Interviewer: The target is an archaeal PqqD family protein: MDIFPVRRQVEWTILESGFIEITLDKKLSKIEERVARIVGAPMFVRRPMDEMNSALWLLMDGTRNVREIIEEMDAQFDETISPVDERVSNSIAMFVEIGLVSLTAMKDDYDWDIGPSVI

The starting antibody Fv, numbered sequentially along each chain, is: VH: QVQLVQSGAEVKKPGASVKVSCKGSGYTFIVGVIHWVRQAPGQRLEWIGEILPVIDLTKYNQKFKGRVTLTVDISASTAYMELSSLRSEDTAVYYCARNSANFLQRLAIWGQGTLVTVSS VL: DVVMTQSPLSLPVTPGEPASISCRSSQSLLDYDGNNYLNWYLQKPGQSPQLLIYGASNRFSGVPDRFSGSGSGTDFTLKISRVEAEDVGVYYCMQYLQLPLTFGQGTKVEIK

Modelled complex:
């Protein structure tokens, strides 16, 4: 079975450290939204990723199945993320659960922009 | 809501096989590791094995070597544990369980359990 | 296999009093990532086990703050600051650093 994880269309950048930062829209209630506007608080949050999840994020471009992703992560991180199959699959599950990644049954099966934000 | 729902109780004779099912809902089944654990009457919990559906990767407790087979039906979001050559000491409640998204939260969600009774 | 040893095996308690359960592993459960690969579970009468504490000291979602875990390496403790009637059942520690995953014998907590 070939499952191809692909990043959904979200705002993200590559930090100077090389790690990934994602910008997420806050799901505020009407009251929280009013308070945020009064105090000038942002309507979104930025979430930096650690080294492992940053590497994984980049690999989820719709061109690799989960087995290939695990092999590449194992090669890059060696024993620091052992057992690699469970750590990687758990992270993919997390990304899917929070709506950042889609699972597709075919290579390149998406029609949205998956690249980083540029300025 | 995340749920694991198991098949009903079974009564088997020694030497037979049993296949217990575990249907997952409320989460992405294909990337979730499913564990199997049993508990004989008055005994501690005992890990049988695990399966990662997306790559069909199984890991077994060697205690059950050659008698247990873990499989999945991804289209039905269902995992199966088959135990063969049953003995009376295999009488137990069999549980499936899954991890939460946090890697350290292993065996966080459990099925209701399936009583398997092996008697002549 | 990593052997998990709990004490006591039976713990009668008076409601409102504290309880403490010890778990020892035959090998260190502290990994290079700084985490202790030990969880605590409660199995209430007639129910499936439920996760209480993960990574030795972190409460799982929905677990009351009267439950706390501590310890590192080979020695771990679960504490209940004020035992309530709903806390009766069998408590298990489990190591997940190495396969096979292994559980302690269980500690039966009951109201005396």

Designer: All structures and binding effects discussed here are computed predictions, not experimental measurements.

Interviewer: What does heavy-chain Ile55→Leu do?

Designer: Ile55 rests against target Val66 and Arg67, with a backbone hydrogen bond to the latter. Predicted binding is essentially unchanged, so the starting design remains the current lead. Leucine keeps only the Arg67 packing, but a new salt bridge between heavy-chain Arg98 and target Glu97 may compensate.

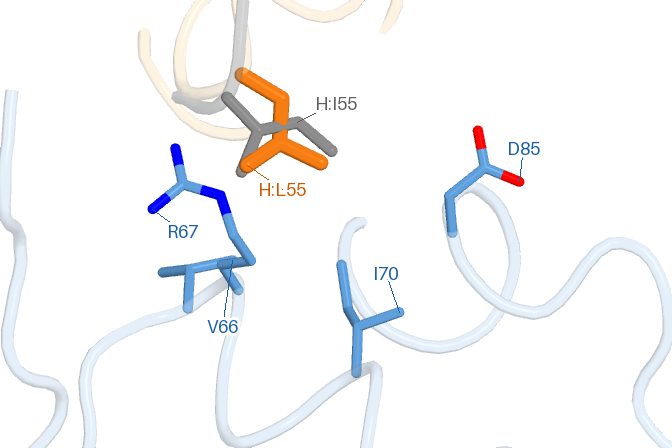
Heavy-chain Ile55→Leu, with the old side chain gray, the new one orange, and target Val66, Arg67, Ile70 and Asp85 blue. These views use one predicted model apiece and draw its polar contacts as dashes; only those that persist from model to model count as bonds in the text.

Interviewer: And heavy-chain Val31→Leu, in CDR-H1?

Designer: Valine contacts only target Ala93. Predicted binding is stronger, making this the current lead. Leucine reaches target Val66, Ser89, Ile92, Ala93 and Leu103 and adds a backbone hydrogen bond to Ser89, while heavy-chain Thr28 gains hydrogen bonds to target Glu97. The longer side chain probably fills this largely hydrophobic patch better.

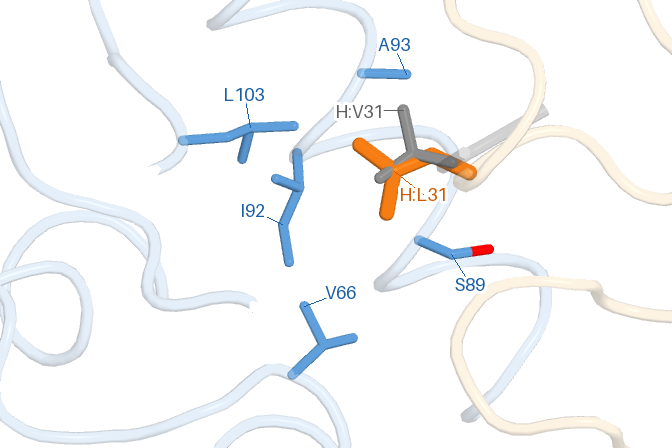
Heavy-chain Val31→Leu beside target Val66, Ser89, Ile92, Ala93 and Leu103.

Interviewer: What about heavy-chain Val54→Ala together with Ile55→Leu?

Designer: In CDR-H2, Val54 touches target Ile3 and Val66, and Ile55 holds target Arg67. The pair brings a predicted loss and is dropped. Alanine only grazes target Met1 and Ile3, and leucine lacks the backbone hydrogen bond. Since Ile55→Leu alone is neutral in the starting design, lost bulk at 54 is the likelier cause.

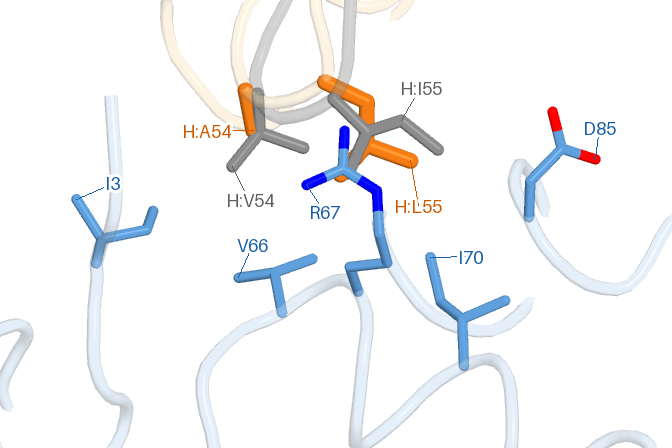
Heavy-chain Val54→Ala and Ile55→Leu near target Ile3, Val66 and Arg67.

Interviewer: How do heavy-chain Leu31→Asn and Leu57→Trp fare?

Designer: Leu31 occupies the hydrophobic patch, and Leu57 lies against target Asp85. Predicted binding is far weaker, so the current lead stands. This variant cannot be placed reliably on the target, leaving no contacts to interpret. Burying a polar amide or accommodating a bulky ring could each be costly.

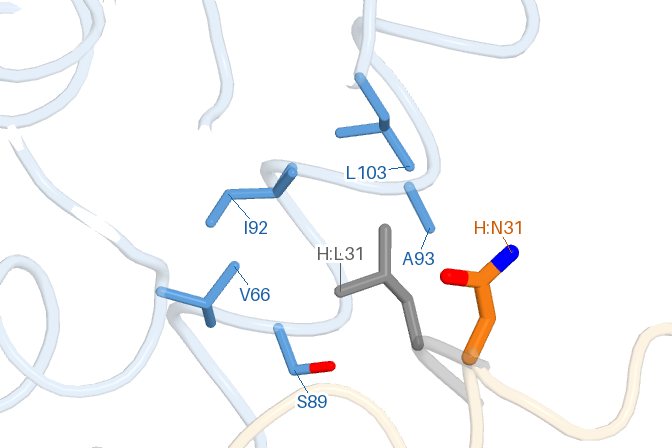
Heavy-chain Leu31→Asn with target Val66, Ser89, Ile92, Ala93 and Leu103.

Interviewer: What happens with heavy-chain Arg106→Leu, in CDR-H3?

Designer: Arginine forms a salt bridge with target Glu86. The predicted effect is negative, and arginine stays. Leucine hardly reaches Glu86, and hydrogen bonds to target Asn90 and Glu97 disappear. Heavy-chain His35 gains a hydrogen bond to Glu86, apparently too little to replace the charge pairing.

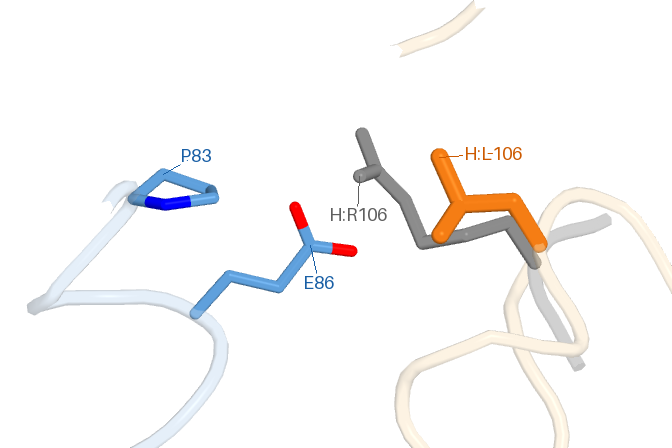
Heavy-chain Arg106→Leu beside target Pro83 and Glu86.

Interviewer: And light-chain Asp31→His?

Designer: This CDR-L1 aspartate has no lasting target contact. The variant shows a predicted gain and becomes the current lead. Histidine sits against target Thr80 and hydrogen-bonds to target Ser82 at both backbone and side chain. Heavy-chain Phe103 adds packing, and heavy-chain Lys59 gains a salt bridge to target Glu86. The ring probably anchors a loop that aspartate leaves unengaged.

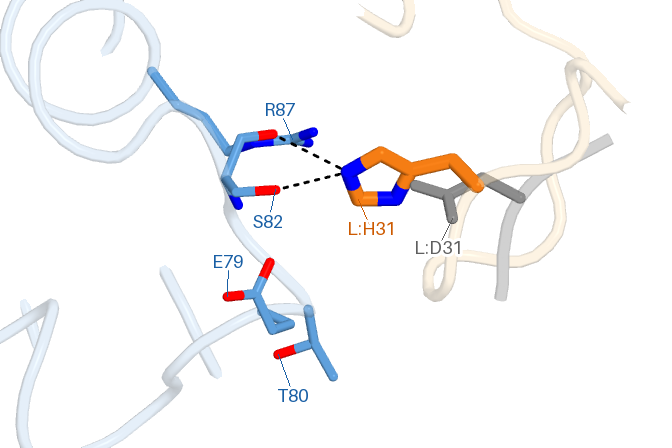
Light-chain Asp31→His near target Glu79, Thr80, Ser82 and Arg87.

Interviewer: What comes of heavy-chain Asn102→Ser?

Designer: Asparagine just brushes target Asn90. Predicted binding holds level, and the mutation is not kept. Serine makes the same glancing contact, suggesting that neither side chain contributes much.

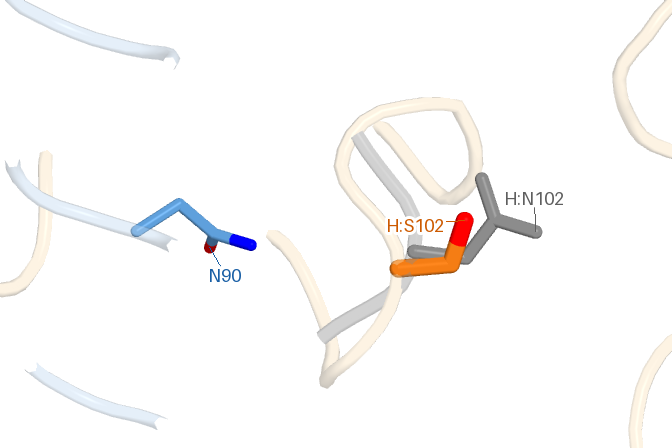
Heavy-chain Asn102→Ser beside target Asn90.

Interviewer: How about heavy-chain Tyr27→Ile?

Designer: Tyrosine makes only marginal contact with target Glu97. Here the predicted effect is positive, and isoleucine joins the current lead. It meets target Val96, while heavy-chain Thr28 settles against target Ala93, Val96 and Glu97 at the cost of a backbone hydrogen bond. A smaller aliphatic residue may let the loop fit this helix more closely.

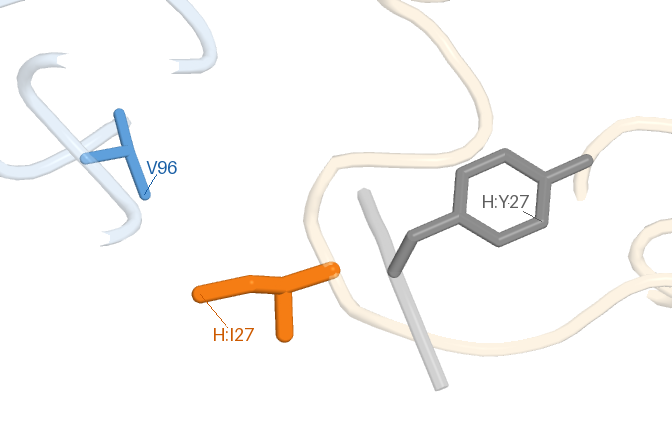
Heavy-chain Tyr27→Ile near target Val96, with the previous binder overlaid on the new pose.

Interviewer: What does heavy-chain Phe103→Pro do?

Designer: The ring lies across target Pro83, Glu86 and Arg87. The predicted loss is large, so phenylalanine stays. Proline merely skims target Asn90, the heavy-chain Lys59 salt bridge breaks, and light-chain His31 loses target Thr80. Removing the broad aromatic surface probably explains much of this, and proline may also distort CDR-H3.

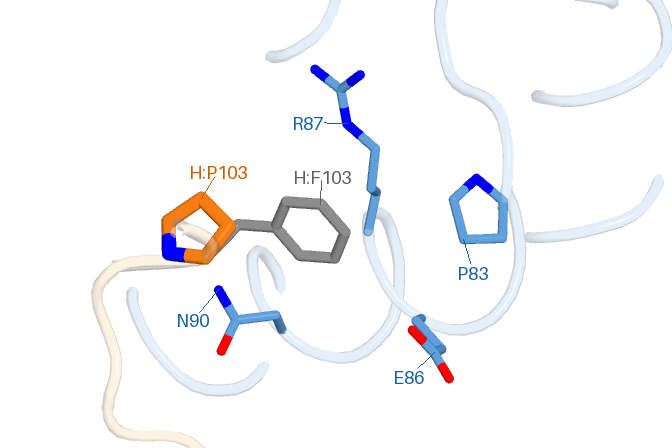
Heavy-chain Phe103→Pro with target Pro83, Glu86, Arg87 and Asn90.

Interviewer: And heavy-chain Leu31→Ile with Val54→Ile?

Designer: Leu31 now contacts target Ile92, Ala93 and Leu103, with its backbone hydrogen bond to Ser89, while Val54 touches target Ile3 and Val66. Predicted binding is weaker, and neither mutation is kept. Both isoleucines preserve the packing, but the Ser89 bond goes, as do the heavy-chain Ile27 contact with target Val96 and the heavy-chain Thr28 hydrogen bond. Branching near the backbone at 31 might shift CDR-H1, though this variant cannot separate the mutations.

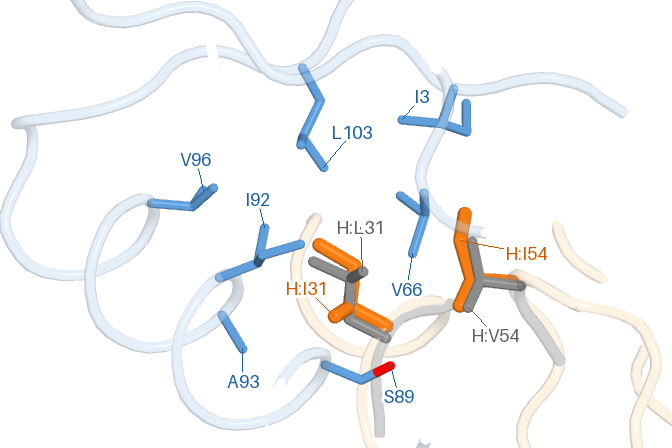
Heavy-chain Leu31→Ile and Val54→Ile among target Ile3, Val66, Ser89, Ile92, Ala93 and Leu103.

Interviewer: What about heavy-chain Gly32→Leu with light-chain Tyr37→Gln?

Designer: The glycine has no stable target contact, and the tyrosine hydrogen-bonds to target Arg87. Together the mutations give a predicted gain, and both enter the current lead. Leucine covers target Asn90 and Ala93, although heavy-chain Ile27 leaves target Val96. Glutamine scarcely reaches Arg87, which gains a hydrogen bond from light-chain His31. Added packing plausibly helps, but neither mutation can be credited alone.

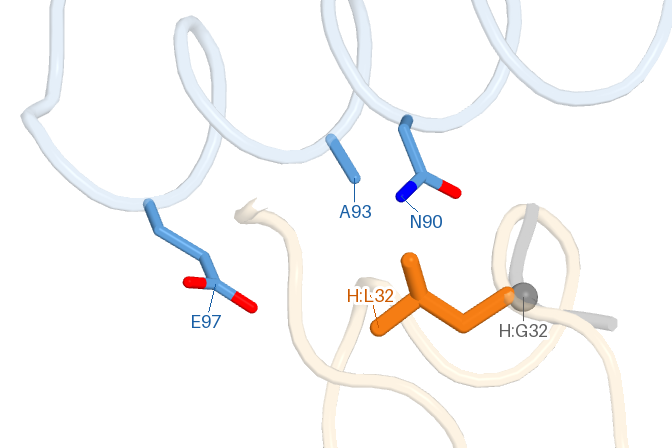
Heavy-chain Gly32→Leu beside target Asn90, Ala93 and Glu97.

Interviewer: How do heavy-chain Asp56→Arg and light-chain Tyr32→Ala fare?

Designer: The aspartate grazes target Arg67, and the tyrosine rests on target Glu79 and Thr80. There is no clear predicted change, so the current lead stands. Arginine finds no steady target partner, while alanine keeps both contacts, hinting that the ring is dispensable.

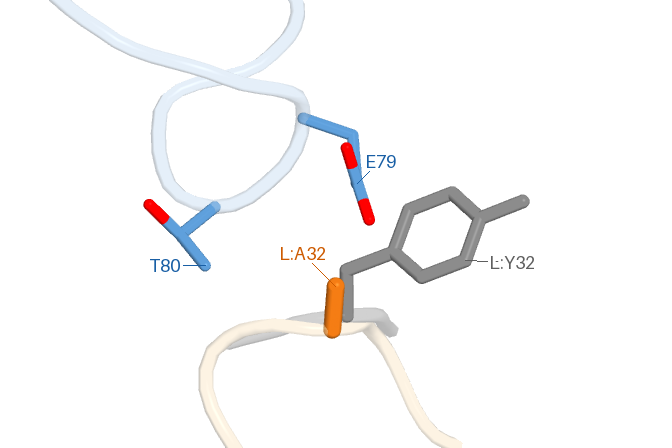
Light-chain Tyr32→Ala beside target Glu79 and Thr80.

Interviewer: And heavy-chain Ala101→Phe?

Designer: Alanine touches target Ala93 and Met94. The predicted effect is neutral, and alanine stays. Phenylalanine keeps those contacts, reaches target Glu97 and adds a backbone hydrogen bond to target Asn90. However, heavy-chain Thr28 loses its hold on Glu97, so the changes may cancel.

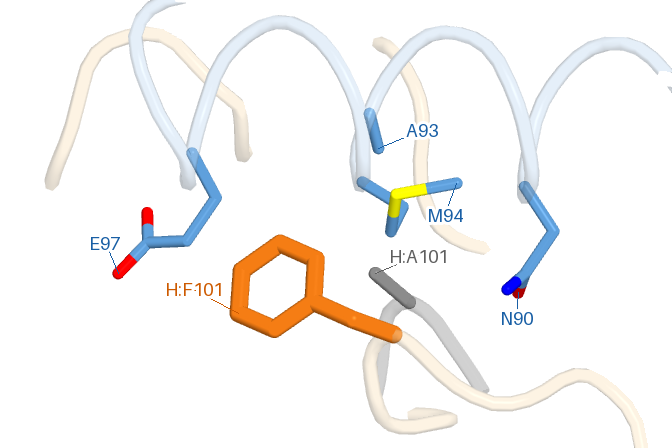
Heavy-chain Ala101→Phe near target Asn90, Ala93, Met94 and Glu97.

Interviewer: What happens with light-chain Tyr32→Phe?

Designer: Tyrosine still lies against target Glu79 and Thr80. Predicted binding is about the same, leaving the current lead in place. Phenylalanine makes both contacts, so the hydroxyl seems unimportant, consistent with the alanine variant.

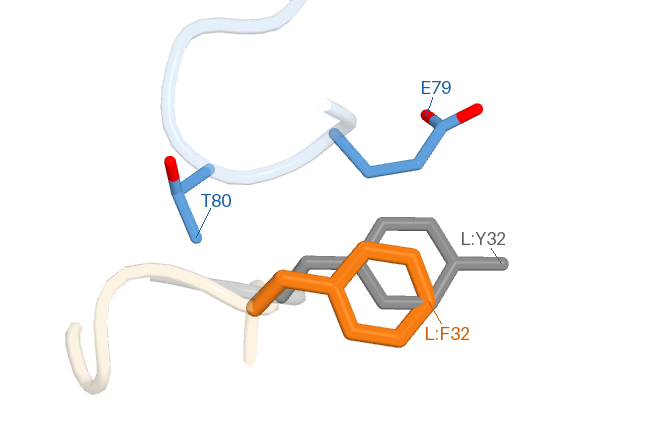
Light-chain Tyr32→Phe beside target Glu79 and Thr80.

Interviewer: And heavy-chain Val54→Ile by itself?

Designer: Valine contacts target Ile3 and Val66. Neither a gain nor a loss is predicted, and valine stays. Isoleucine additionally reaches target Met1, without evident benefit. This tolerance points to heavy-chain Leu31→Ile as the likelier cause of the earlier paired loss, although the background has since changed.

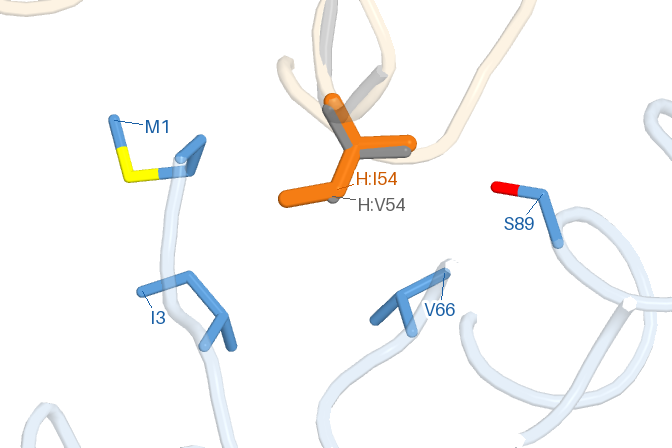
Heavy-chain Val54→Ile near target Met1, Ile3, Val66 and Ser89.

Interviewer: Which variant is best overall?

Designer: The one carrying heavy-chain Tyr27→Ile, Val31→Leu and Gly32→Leu with light-chain Asp31→His and Tyr37→Gln. Its predicted binding is far stronger than the starting design's, and its interface is modelled with confidence.

Its sequence is: VH: QVQLVQSGAEVKKPGASVKVSCKGSGITFILLVIHWVRQAPGQRLEWIGEILPVIDLTKYNQKFKGRVTLTVDISASTAYMELSSLRSEDTAVYYCARNSANFLQRLAIWGQGTLVTVSS VL: DVVMTQSPLSLPVTPGEPASISCRSSQSLLHYDGNNQLNWYLQKPGQSPQLLIYGASNRFSGVPDRFSGSGSGTDFTLKISRVEAEDVGVYYCMQYLQLPLTFGQGTKVEIK

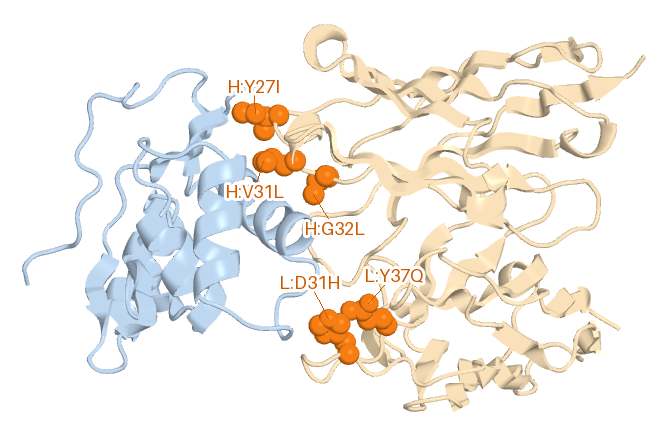
The final complex, target pale blue and binder pale orange, with side chains that differ from the start as orange spheres.

Interviewer: What does this target want from a binder?

Designer: The predictions favor aliphatic packing along the target helix around Ile92 and Ala93. That means leucine at heavy-chain 31 and probably 32, the latter seen only alongside light-chain Gln37. Isoleucine is preferred to tyrosine at heavy-chain 27, though its direct contact does not persist. Heavy-chain 54 accepts valine or isoleucine against target Ile3 and Val66.

Around target Pro83, Glu86 and Arg87, they favor an aromatic ring at heavy-chain 103 and a positive charge at heavy-chain 106. Light-chain 31 suits histidine, which hydrogen-bonds to target Ser82 and Arg87. Light-chain Asp33 also pairs with Arg87, but no variant tests its contribution.

They argue against proline at heavy-chain 103 and against removing the heavy-chain Arg106 salt bridge. Less certainly, because the mutations come in pairs, they disfavor heavy-chain Asn31, Ile31, Ala54 and Trp57. Light-chain 32 and heavy-chain 101 and 102 tolerate the substitutions tried, and extra contacts alone do not guarantee stronger predicted binding.